The target is a CGNR zinc finger domain-containing protein from Leucobacter.

Target sequence: MTQSYATDDRPLGLRFVVEAINDVETETSWRGLCERRGDAALGERAFDEGRFAEAKAMLRRVFAEPELASAAPIINETLTAHQVTQQLTQLADGRWALRPIPQGPHDDAAATLLALGSFGLARWASDQGRAAWGICVAPGCERVFVDEGRKEPQRFCGTTCATRVRVAAHRRKQQSR

Starting antibody Fv, numbered sequentially along each chain: VH: QVQLVQSGAEVKKPGSSVKVSCKASGGSILVGGVSWVRQAPGQGLEWMGWIFQLLAAANYAQKFQGRVIITADESSNTAYMELNSLKSEDTAVYYCAKRPLKTTESGSGTFYDYLDIWGQGTMVTVSS VL: DIVLTQTPLSLPVSLGDQASISCRSSQSLQRPNFGASLHWYLQKPGQSPKLLIYKASERESGVPDRFSGSGSGTDFTLKISRVEAEDLGVYFCSQDGFFRPATFGAGTKLELK

The predicted pose of the binder on its target:
Amino acid sequence: MTQSYATDDRPLGLRFVVEAINDVETETSWRGLCERRGDAALGERAFDEGRFAEAKAMLRRVFAEPELASAAPIINETLTAHQVTQQLTQLADGRWALRPIPQGPHDDAAATLLALGSFGLARWASDQGRAAWGICVAPGCERVFVDEGRKEPQRFCGTTCATRVRVAAHRRKQQSR
Amino acid sequence: QVQLVQSGAEVKKPGSSVKVSCKASGGSILVGGVSWVRQAPGQGLEWMGWIFQLLAAANYAQKFQGRVIITADESSNTAYMELNSLKSEDTAVYYCAKRPLKTTESGSGTFYDYLDIWGQGTMVTVSS
Amino acid sequence: DIVLTQTPLSLPVSLGDQASISCRSSQSLQRPNFGASLHWYLQKPGQSPKLLIYKASERESGVPDRFSGSGSGTDFTLKISRVEAEDLGVYFCSQDGFFRPATFGAGTKLELK
Repeated sequence: MTQSYATDDRPLGLRFVVEAINDVETETSWRGLCERRGDAALGERAFDEGRFAEAKAMLRRVFAEPELASAAPIINETLTAHQVTQQLTQLADGRWALRPIPQGPHDDAAATLLALGSFGLARWASDQGRAAWGICVAPGCERVFVDEGRKEPQRFCGTTCATRVRVAAHRRKQQSR
Repeated sequence: QVQLVQSGAEVKKPGSSVKVSCKASGGSILVGGVSWVRQAPGQGLEWMGWIFQLLAAANYAQKFQGRVIITADESSNTAYMELNSLKSEDTAVYYCAKRPLKTTESGSGTFYDYLDIWGQGTMVTVSS
Repeated sequence: DIVLTQTPLSLPVSLGDQASISCRSSQSLQRPNFGASLHWYLQKPGQSPKLLIYKASERESGVPDRFSGSGSGTDFTLKISRVEAEDLGVYFCSQDGFFRPATFGAGTKLELK
């Protein structure tokens, strides 16, 4: 059983974006993600590994910004280049939610990720009043995450990495005795 | 591995314009954006601007606003820098350069902030 | 605007000497999870600049281990443990913001005495 900290579960929100950045390497995995998150049509968009890797890399640089004043200009430029509209949509469980629809002159998978990523980050920052995201600090893990920490900033993408670092630190302290 | 080949040297009169080309091979001109940097004789490096297709925009250093136009053409895999209203102090070598997209330890790509691929440079001489 | 100040501007050496070049930034170049956004280039006469060190201390592929970079925050140093003839030229430090304009130091000319 793998546990991760809470994330934005809105339709095509930051949960989708974080999974795309962390886990999508191929067209097959892109299509699979889009199907799991309820929009197979996005999975049919053209997928180029190089362009998608570039889009992921750009968003990772935003996830690495701890200050909203530094992140906002980058997010705003991306929003201008890769726009979305909103539709009020009924979900499979009967609830109603806003669904962002990527719209722009380029609608391949990379452009889709940039549109949803910049919009999701902008909306999340507005909700939280800060750049509430990060990159895992565990050695060997560079996964992005959404930070919902109540008392302290989140440092890890999930409990597995947090535990691994705590155990390693405990072992070093035991050895130094 | 990406290589950048620029157009040849040019001699121009004050008040005219120059357009330098930068053709990529071994990779796409569009990936990672294209920066333009110039160097006057005996002087240091001066960033002029860039084009980054994922943002569908070019950005220019304030000094060159209104005089420089940076574009890219995907079909010819070529970026261009046009500098208008030339003055004698625009005499310089003009370089195009690109940033790397490198794989992280986790296998994800990331952009680094440095320019690792440079064209050979294009001498532009502005004289009467 | 970030200003990079290199010292010295000229560094006369004999082959085999150790060389040290300083770069000071007007503001911190540290970024969480990315290290320092400070890079070193060498420009040999008649050539375009070549990357030597990125992120303050990482050698680019093919760069000899006699080159080392260090520093953090606002103060950075490039060292050459034993200068060879192929190392002569002008060294530039550079910072490049997140998808923003690069700025360069004025350069340090490494030349024979």

Every structure and binding effect described here is a computer prediction, not a measurement.

Step 1 makes the mutation VH Ala56Arg in CDR-H2. The starting design, the first incumbent, cannot be placed reliably on the target, so the alanine's contacts are unknown. The variant scores about level with it and is not kept. The arginine hydrogen-bonds to target His106 and the backbone of target Ala81, but these bonds bring no evident gain.

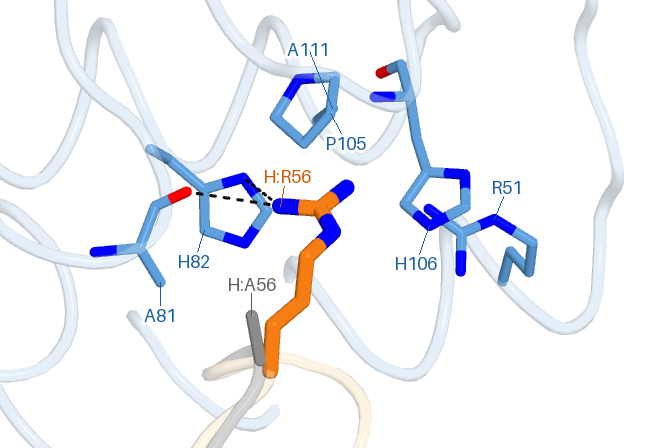
VH Ala56Arg, with the old side chain in gray, the new one in orange and target residues, including Ala81, His82 and His106, in blue. These views use one predicted model apiece and draw its polar contacts as dashes; a bond that most other predictions lack is treated as absent in the text.

Step 2 combines VH Leu55Tyr in CDR-H2 with VL Phe99Trp in CDR-L3, at positions with no defined contacts. Computed binding goes down. Both side chains become larger, but without a reliable pose neither can be singled out.

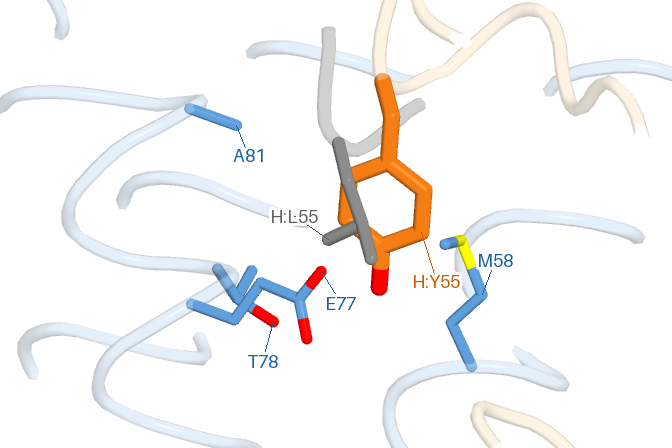
VH Leu55Tyr with target Met58, Glu77, Thr78 and Ala81.

Step 3 introduces two charges, VH Leu54Lys in CDR-H2 and VH Thr104Asp in CDR-H3, replacing residues whose partners are also unknown. The pair scores below the incumbent. Its placement is uncertain too, leaving the loss unexplained.

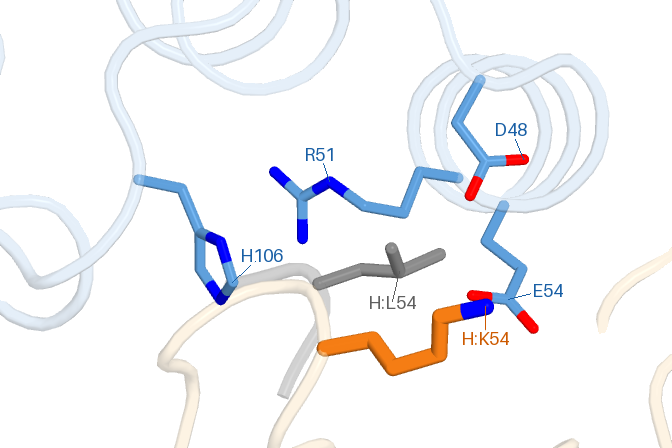
VH Leu54Lys with target Asp48, Arg51 and Glu54, the old binder overlaid on the new pose.

Step 4 tries VH Ser106Asp in CDR-H3 and VL Phe98Tyr in CDR-L3, again with no established contacts to compare. Computed binding falls, and no dependable pose emerges to show whether the added charge or the added hydroxyl is responsible.

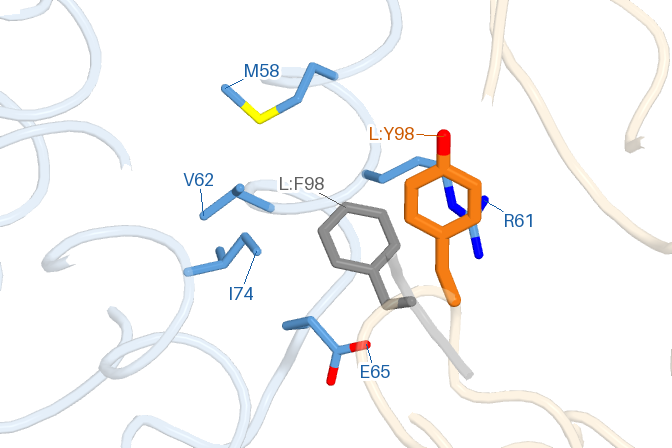
VL Phe98Tyr with target Met58, Arg61, Val62 and Glu65.

Step 5 makes VH Val31His in CDR-H1 and VL Phe34Arg in CDR-L1, exchanging two hydrophobic residues of uncertain position for polar ones. This variant scores below the incumbent and yields no trustworthy contacts. The starting design remains in place.

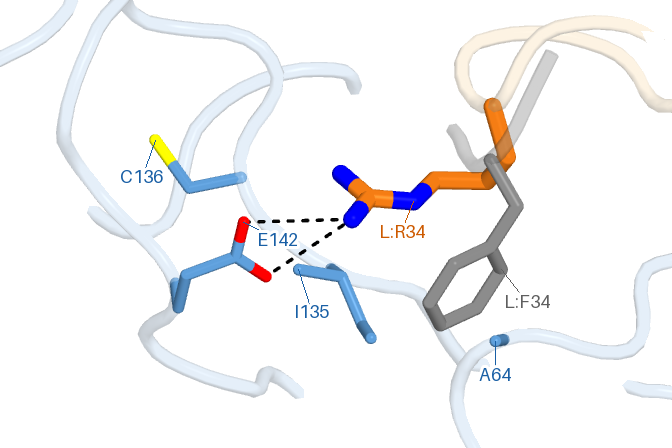
VL Phe34Arg with target Ala64, Ile135 and Glu142, the old binder overlaid on the new pose.

Step 6 returns to the same unplaced valine with VH Val31Thr alone. Computed binding goes up, and the variant becomes the incumbent. The complex now has a defined pose, in which the threonine only grazes target Glu54. Threonine keeps valine's branched shape and may sit more comfortably near a carboxylate, though so slight a contact does not fully explain the gain.

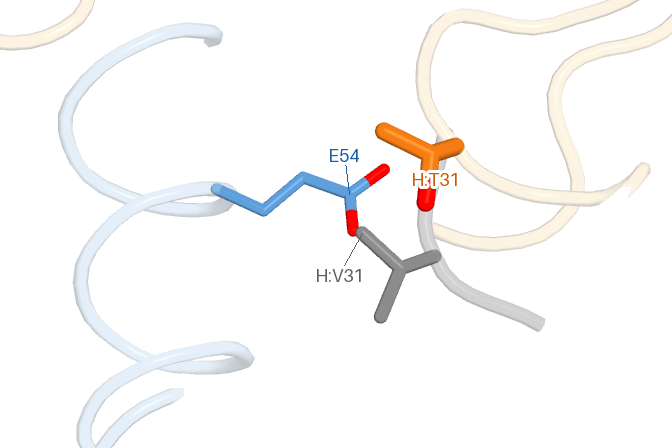
VH Val31Thr with target Glu54.

Step 7 pairs VL Phe34Tyr with VL Phe99Leu. In the incumbent, VL Phe34 rests against target Ala64 and Ile135, and VL Phe99 against target Met58, Arg61, Val62 and Ile74. The variant scores far below the incumbent. Its pose is no longer reliable. A hydroxyl may be unwelcome on the first, nonpolar patch, or leucine may underfill the second.

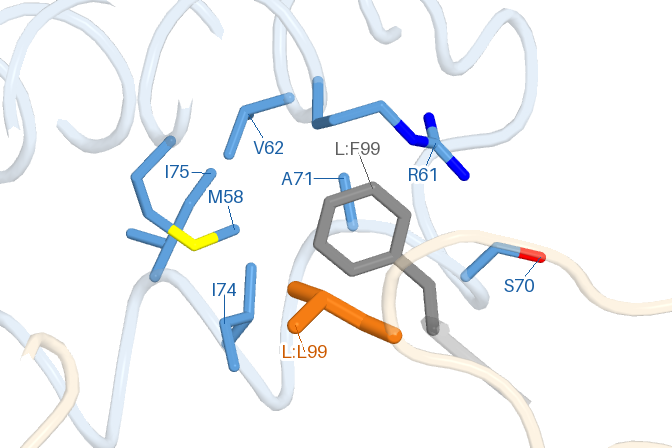
VL Phe99Leu overlaid on the earlier pose, with target Met58, Arg61, Val62 and Ile74.

Step 8 makes only VL Phe99Pro, removing the same ring from target Met58, Arg61, Val62 and Ile74. Computed binding goes down, and the placement again becomes uncertain. The ring probably helps anchor the Fv on this largely hydrophobic patch, although proline could also distort the loop.

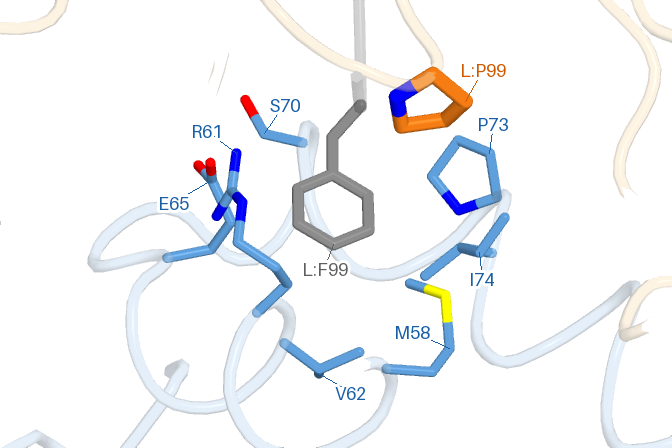
VL Phe99Pro overlaid on the earlier pose, with target Met58, Arg61, Val62 and Ile74.

Step 9 combines VH Ala56Arg with VH Phe111Tyr in CDR-H3. The alanine just reaches target Ala81, while the phenylalanine lies across target Glu54, Ala57 and Met58. Computed binding is essentially unchanged, so the incumbent stays. The arginine hydrogen-bonds to the backbone of target Ala81, and the tyrosine keeps the ring's contacts while bonding to target Glu54. The new bonds may only repay the cost of taking polar groups out of water.

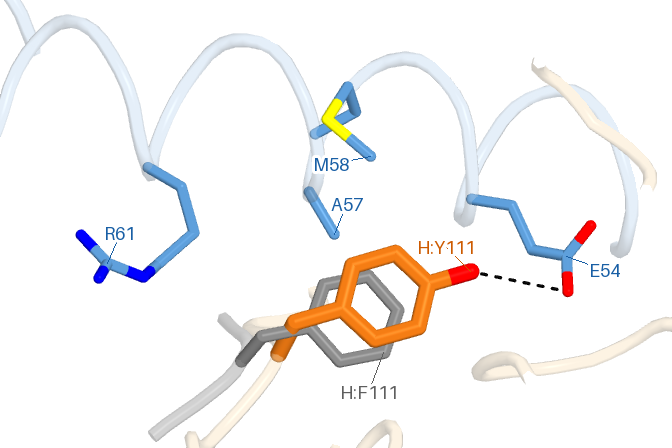
VH Phe111Tyr with target Glu54, Ala57, Met58 and Arg61.

Step 10 tests VH Leu30Phe in CDR-H1, where the leucine brushes target Glu54. It scores about the same as the incumbent and is set aside. The ring finds no lasting contact. VH Thr31 gains a hydrogen bond to target Glu54 as the VH Gly32 backbone loses one, plausibly an even trade.

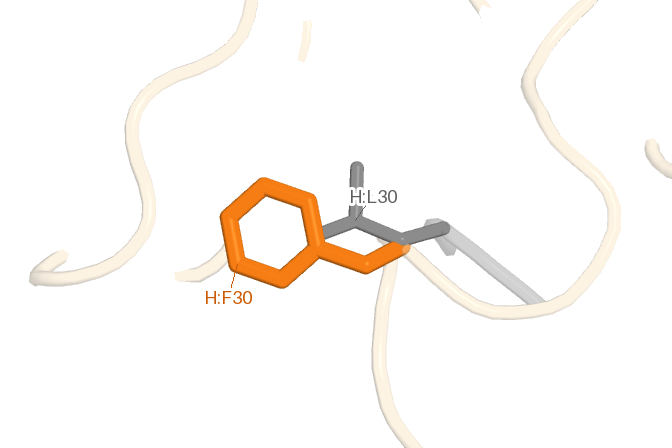
VH Leu30Phe, with no target residue near enough to draw.

Step 11 makes VH Gly109Pro and VL Arg100Gln. The glycine lightly touches target Ala57 and Arg60, and the arginine skims target Glu65 and Ser70. The pair scores above the incumbent, and both mutations carry forward. The proline settles against target Ala53 and Lys56, while the glutamine makes only slight contact with target Ser70. Elsewhere, VH Thr104 and VH Ser106 gain hydrogen bonds to target Glu142, and VH Thr31 to target Glu54. Proline may stiffen CDR-H3 in a useful shape, but its share cannot be separated from the glutamine's.

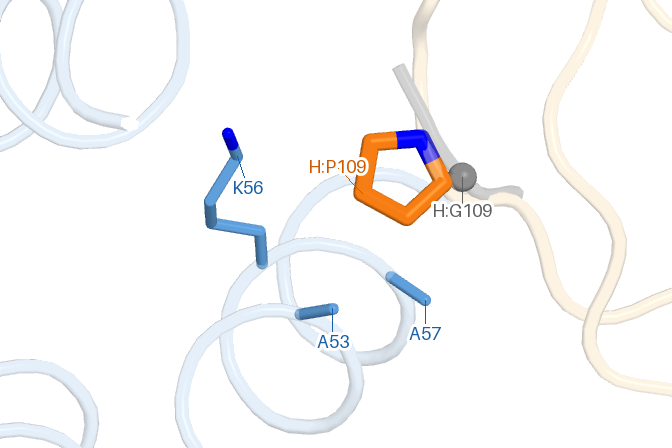
VH Gly109Pro with target Ala53, Lys56 and Ala57.

Step 12 introduces VH Phe111Arg and VL Phe99Lys. VH Phe111 covers target Glu54, Ala57, Met58 and Arg61, with a backbone hydrogen bond to the last, and VL Phe99 meets target Arg61, Val62, Glu65 and Ile74. Computed binding drops sharply, and no reliable pose remains. Despite the nearby glutamates, this surface seems to need nonpolar rings, and target Arg61 may repel the new positive charges.

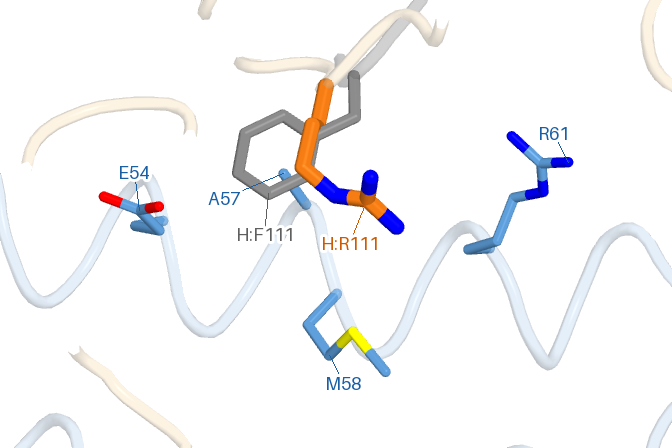
VH Phe111Arg with target Glu54, Ala57, Met58 and Arg61.

Step 13 tries VH Leu55Phe and VH Phe111Trp. The leucine touches target Met58, Ile74 and Thr78, and the phenylalanine sits on the helix bearing target Glu54 and Arg61. The variant scores below the incumbent. VH Phe55 contacts target Met58, Glu77, Thr78 and Ala81, while VH Trp111 keeps the old packing and bonds to the backbone of target Glu54. However, its own backbone bond to target Arg61 disappears, as does the bond from VL Asn33 to the backbone of target Cys136. The extra bulk may nudge the Fv out of register.

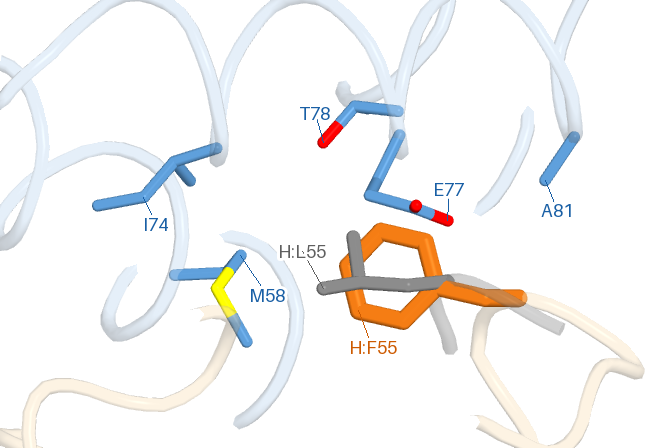
VH Leu55Phe with target Met58, Ile74, Glu77, Thr78 and Ala81.

Step 14 combines VH Ala57Leu with VH Phe111Tyr. The alanine touches only target Glu77, and the phenylalanine still spans target Glu54, Ala57, Met58 and Arg61. Computed binding rises, giving a new incumbent. The leucine reaches target Met58, Glu77 and Thr78. The tyrosine retains the old contacts and bonds to both the side chain and backbone of target Glu54, while VH Thr31 loses its bond there. VH Leu54 also moves from target His82 and Leu114 to target Arg51. Since the tyrosine brings no gain in the step 9 pairing, fuller packing by leucine is a plausible cause, but neither mutation is tested alone.

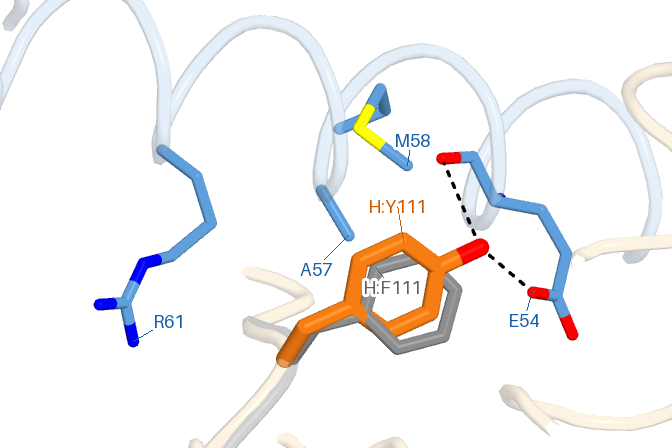
VH Phe111Tyr with target Glu54, Ala57, Met58 and Arg61.

Step 15 makes VH Phe52Tyr and VH Ser106Arg. The phenylalanine leans on target Met58, and the serine hydrogen-bonds to target Glu142. The variant scores above the incumbent and replaces it. The tyrosine stays on target Met58, while the arginine lies along target Gly140 and Glu142 and bonds to the glycine's backbone. Its longer reach may improve the hold on this loop, though the tyrosine could also contribute.

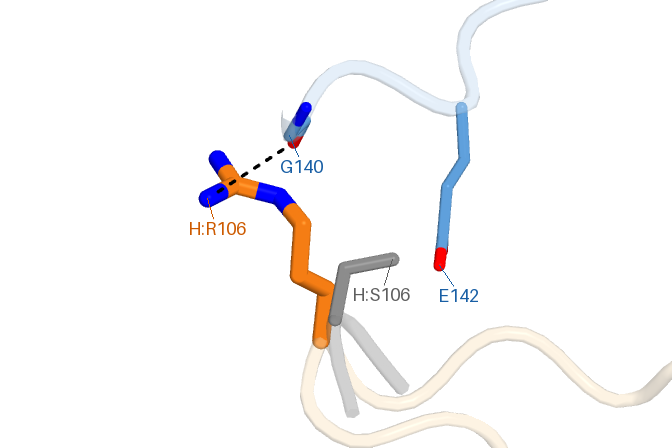
VH Ser106Arg with target Gly140 and Glu142.

Step 16 pairs VH Leu55Phe with VH Arg106Gly. The leucine now contacts target Glu54, Ala55, Met58 and Leu114, with a backbone bond to target His82, and the arginine holds target Gly140 and Glu142. Computed binding hardly moves, and the incumbent stays. The phenylalanine keeps the leucine's packing partners but not its bond, and the glycine scarcely reaches target Glu142. The VH Ala58 backbone gains a bond to target Glu77, while VH Leu54 loses its backbone bond to target Arg51 and VL Phe99 leaves target Met58. Either the arginine is dispensable or other shifts offset its removal.

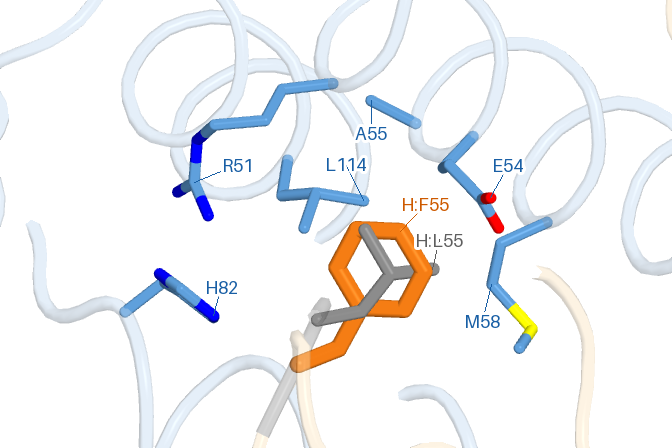
VH Leu55Phe with target Glu54, Ala55, Met58, His82 and Leu114.

The best design is the one from step 15, which scores far above the start and has a confidently predicted interface. It carries VH Val31Thr, Phe52Tyr, Ala57Leu, Ser106Arg, Gly109Pro and Phe111Tyr, together with VL Arg100Gln.

Final sequence: VH: QVQLVQSGAEVKKPGSSVKVSCKASGGSILTGGVSWVRQAPGQGLEWMGWIYQLLALANYAQKFQGRVIITADESSNTAYMELNSLKSEDTAVYYCAKRPLKTTERGSPTYYDYLDIWGQGTMVTVSS VL: DIVLTQTPLSLPVSLGDQASISCRSSQSLQRPNFGASLHWYLQKPGQSPKLLIYKASERESGVPDRFSGSGSGTDFTLKISRVEAEDLGVYFCSQDGFFQPATFGAGTKLELK

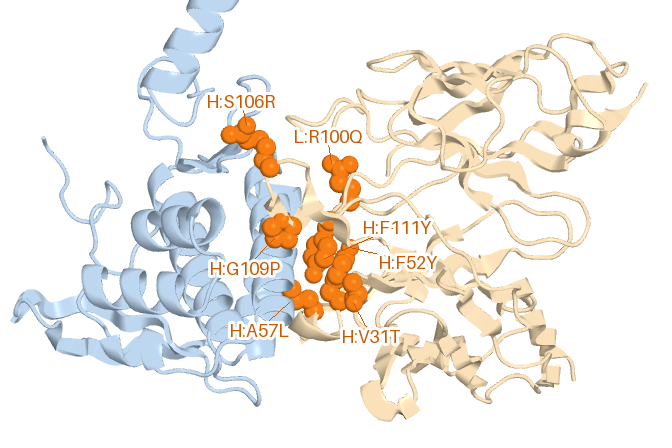
The final complex, with the target in pale blue, the binder in pale orange and side chains that differ from the start as orange spheres.

The predictions favor a binder that covers target Met58 and its helical neighbors with aromatic and aliphatic side chains. Rings at VH 52, VH 111, VL 98 and VL 99 surround that methionine along with leucines at VH 55 and VH 57, while VH Leu54 and VL Phe34 extend the nonpolar contact. Either phenylalanine or tyrosine suits VH 111. Threonine is favored over valine at VH 31, the only gain traced to a single mutation.

Around this core, the favored design has proline at VH 109 and polar side chains at the rim. VH Thr104, Arg106 and Ser108 engage the loop holding target Gly140 and Glu142, VL Asn33 bonds to the backbone of target Cys136, VL Gln100 bonds to target Ser70, and VL Arg31 forms a salt bridge with target Glu65.

The predictions argue against replacing VL Phe99, since every variant that does so scores lower. They also disfavor positive charges at VH 111 and VL 99 together, and enlarging VH 55 to phenylalanine alongside tryptophan at VH 111. An extra peripheral hydrogen bond, as at VH 56, is not by itself enough to raise computed binding.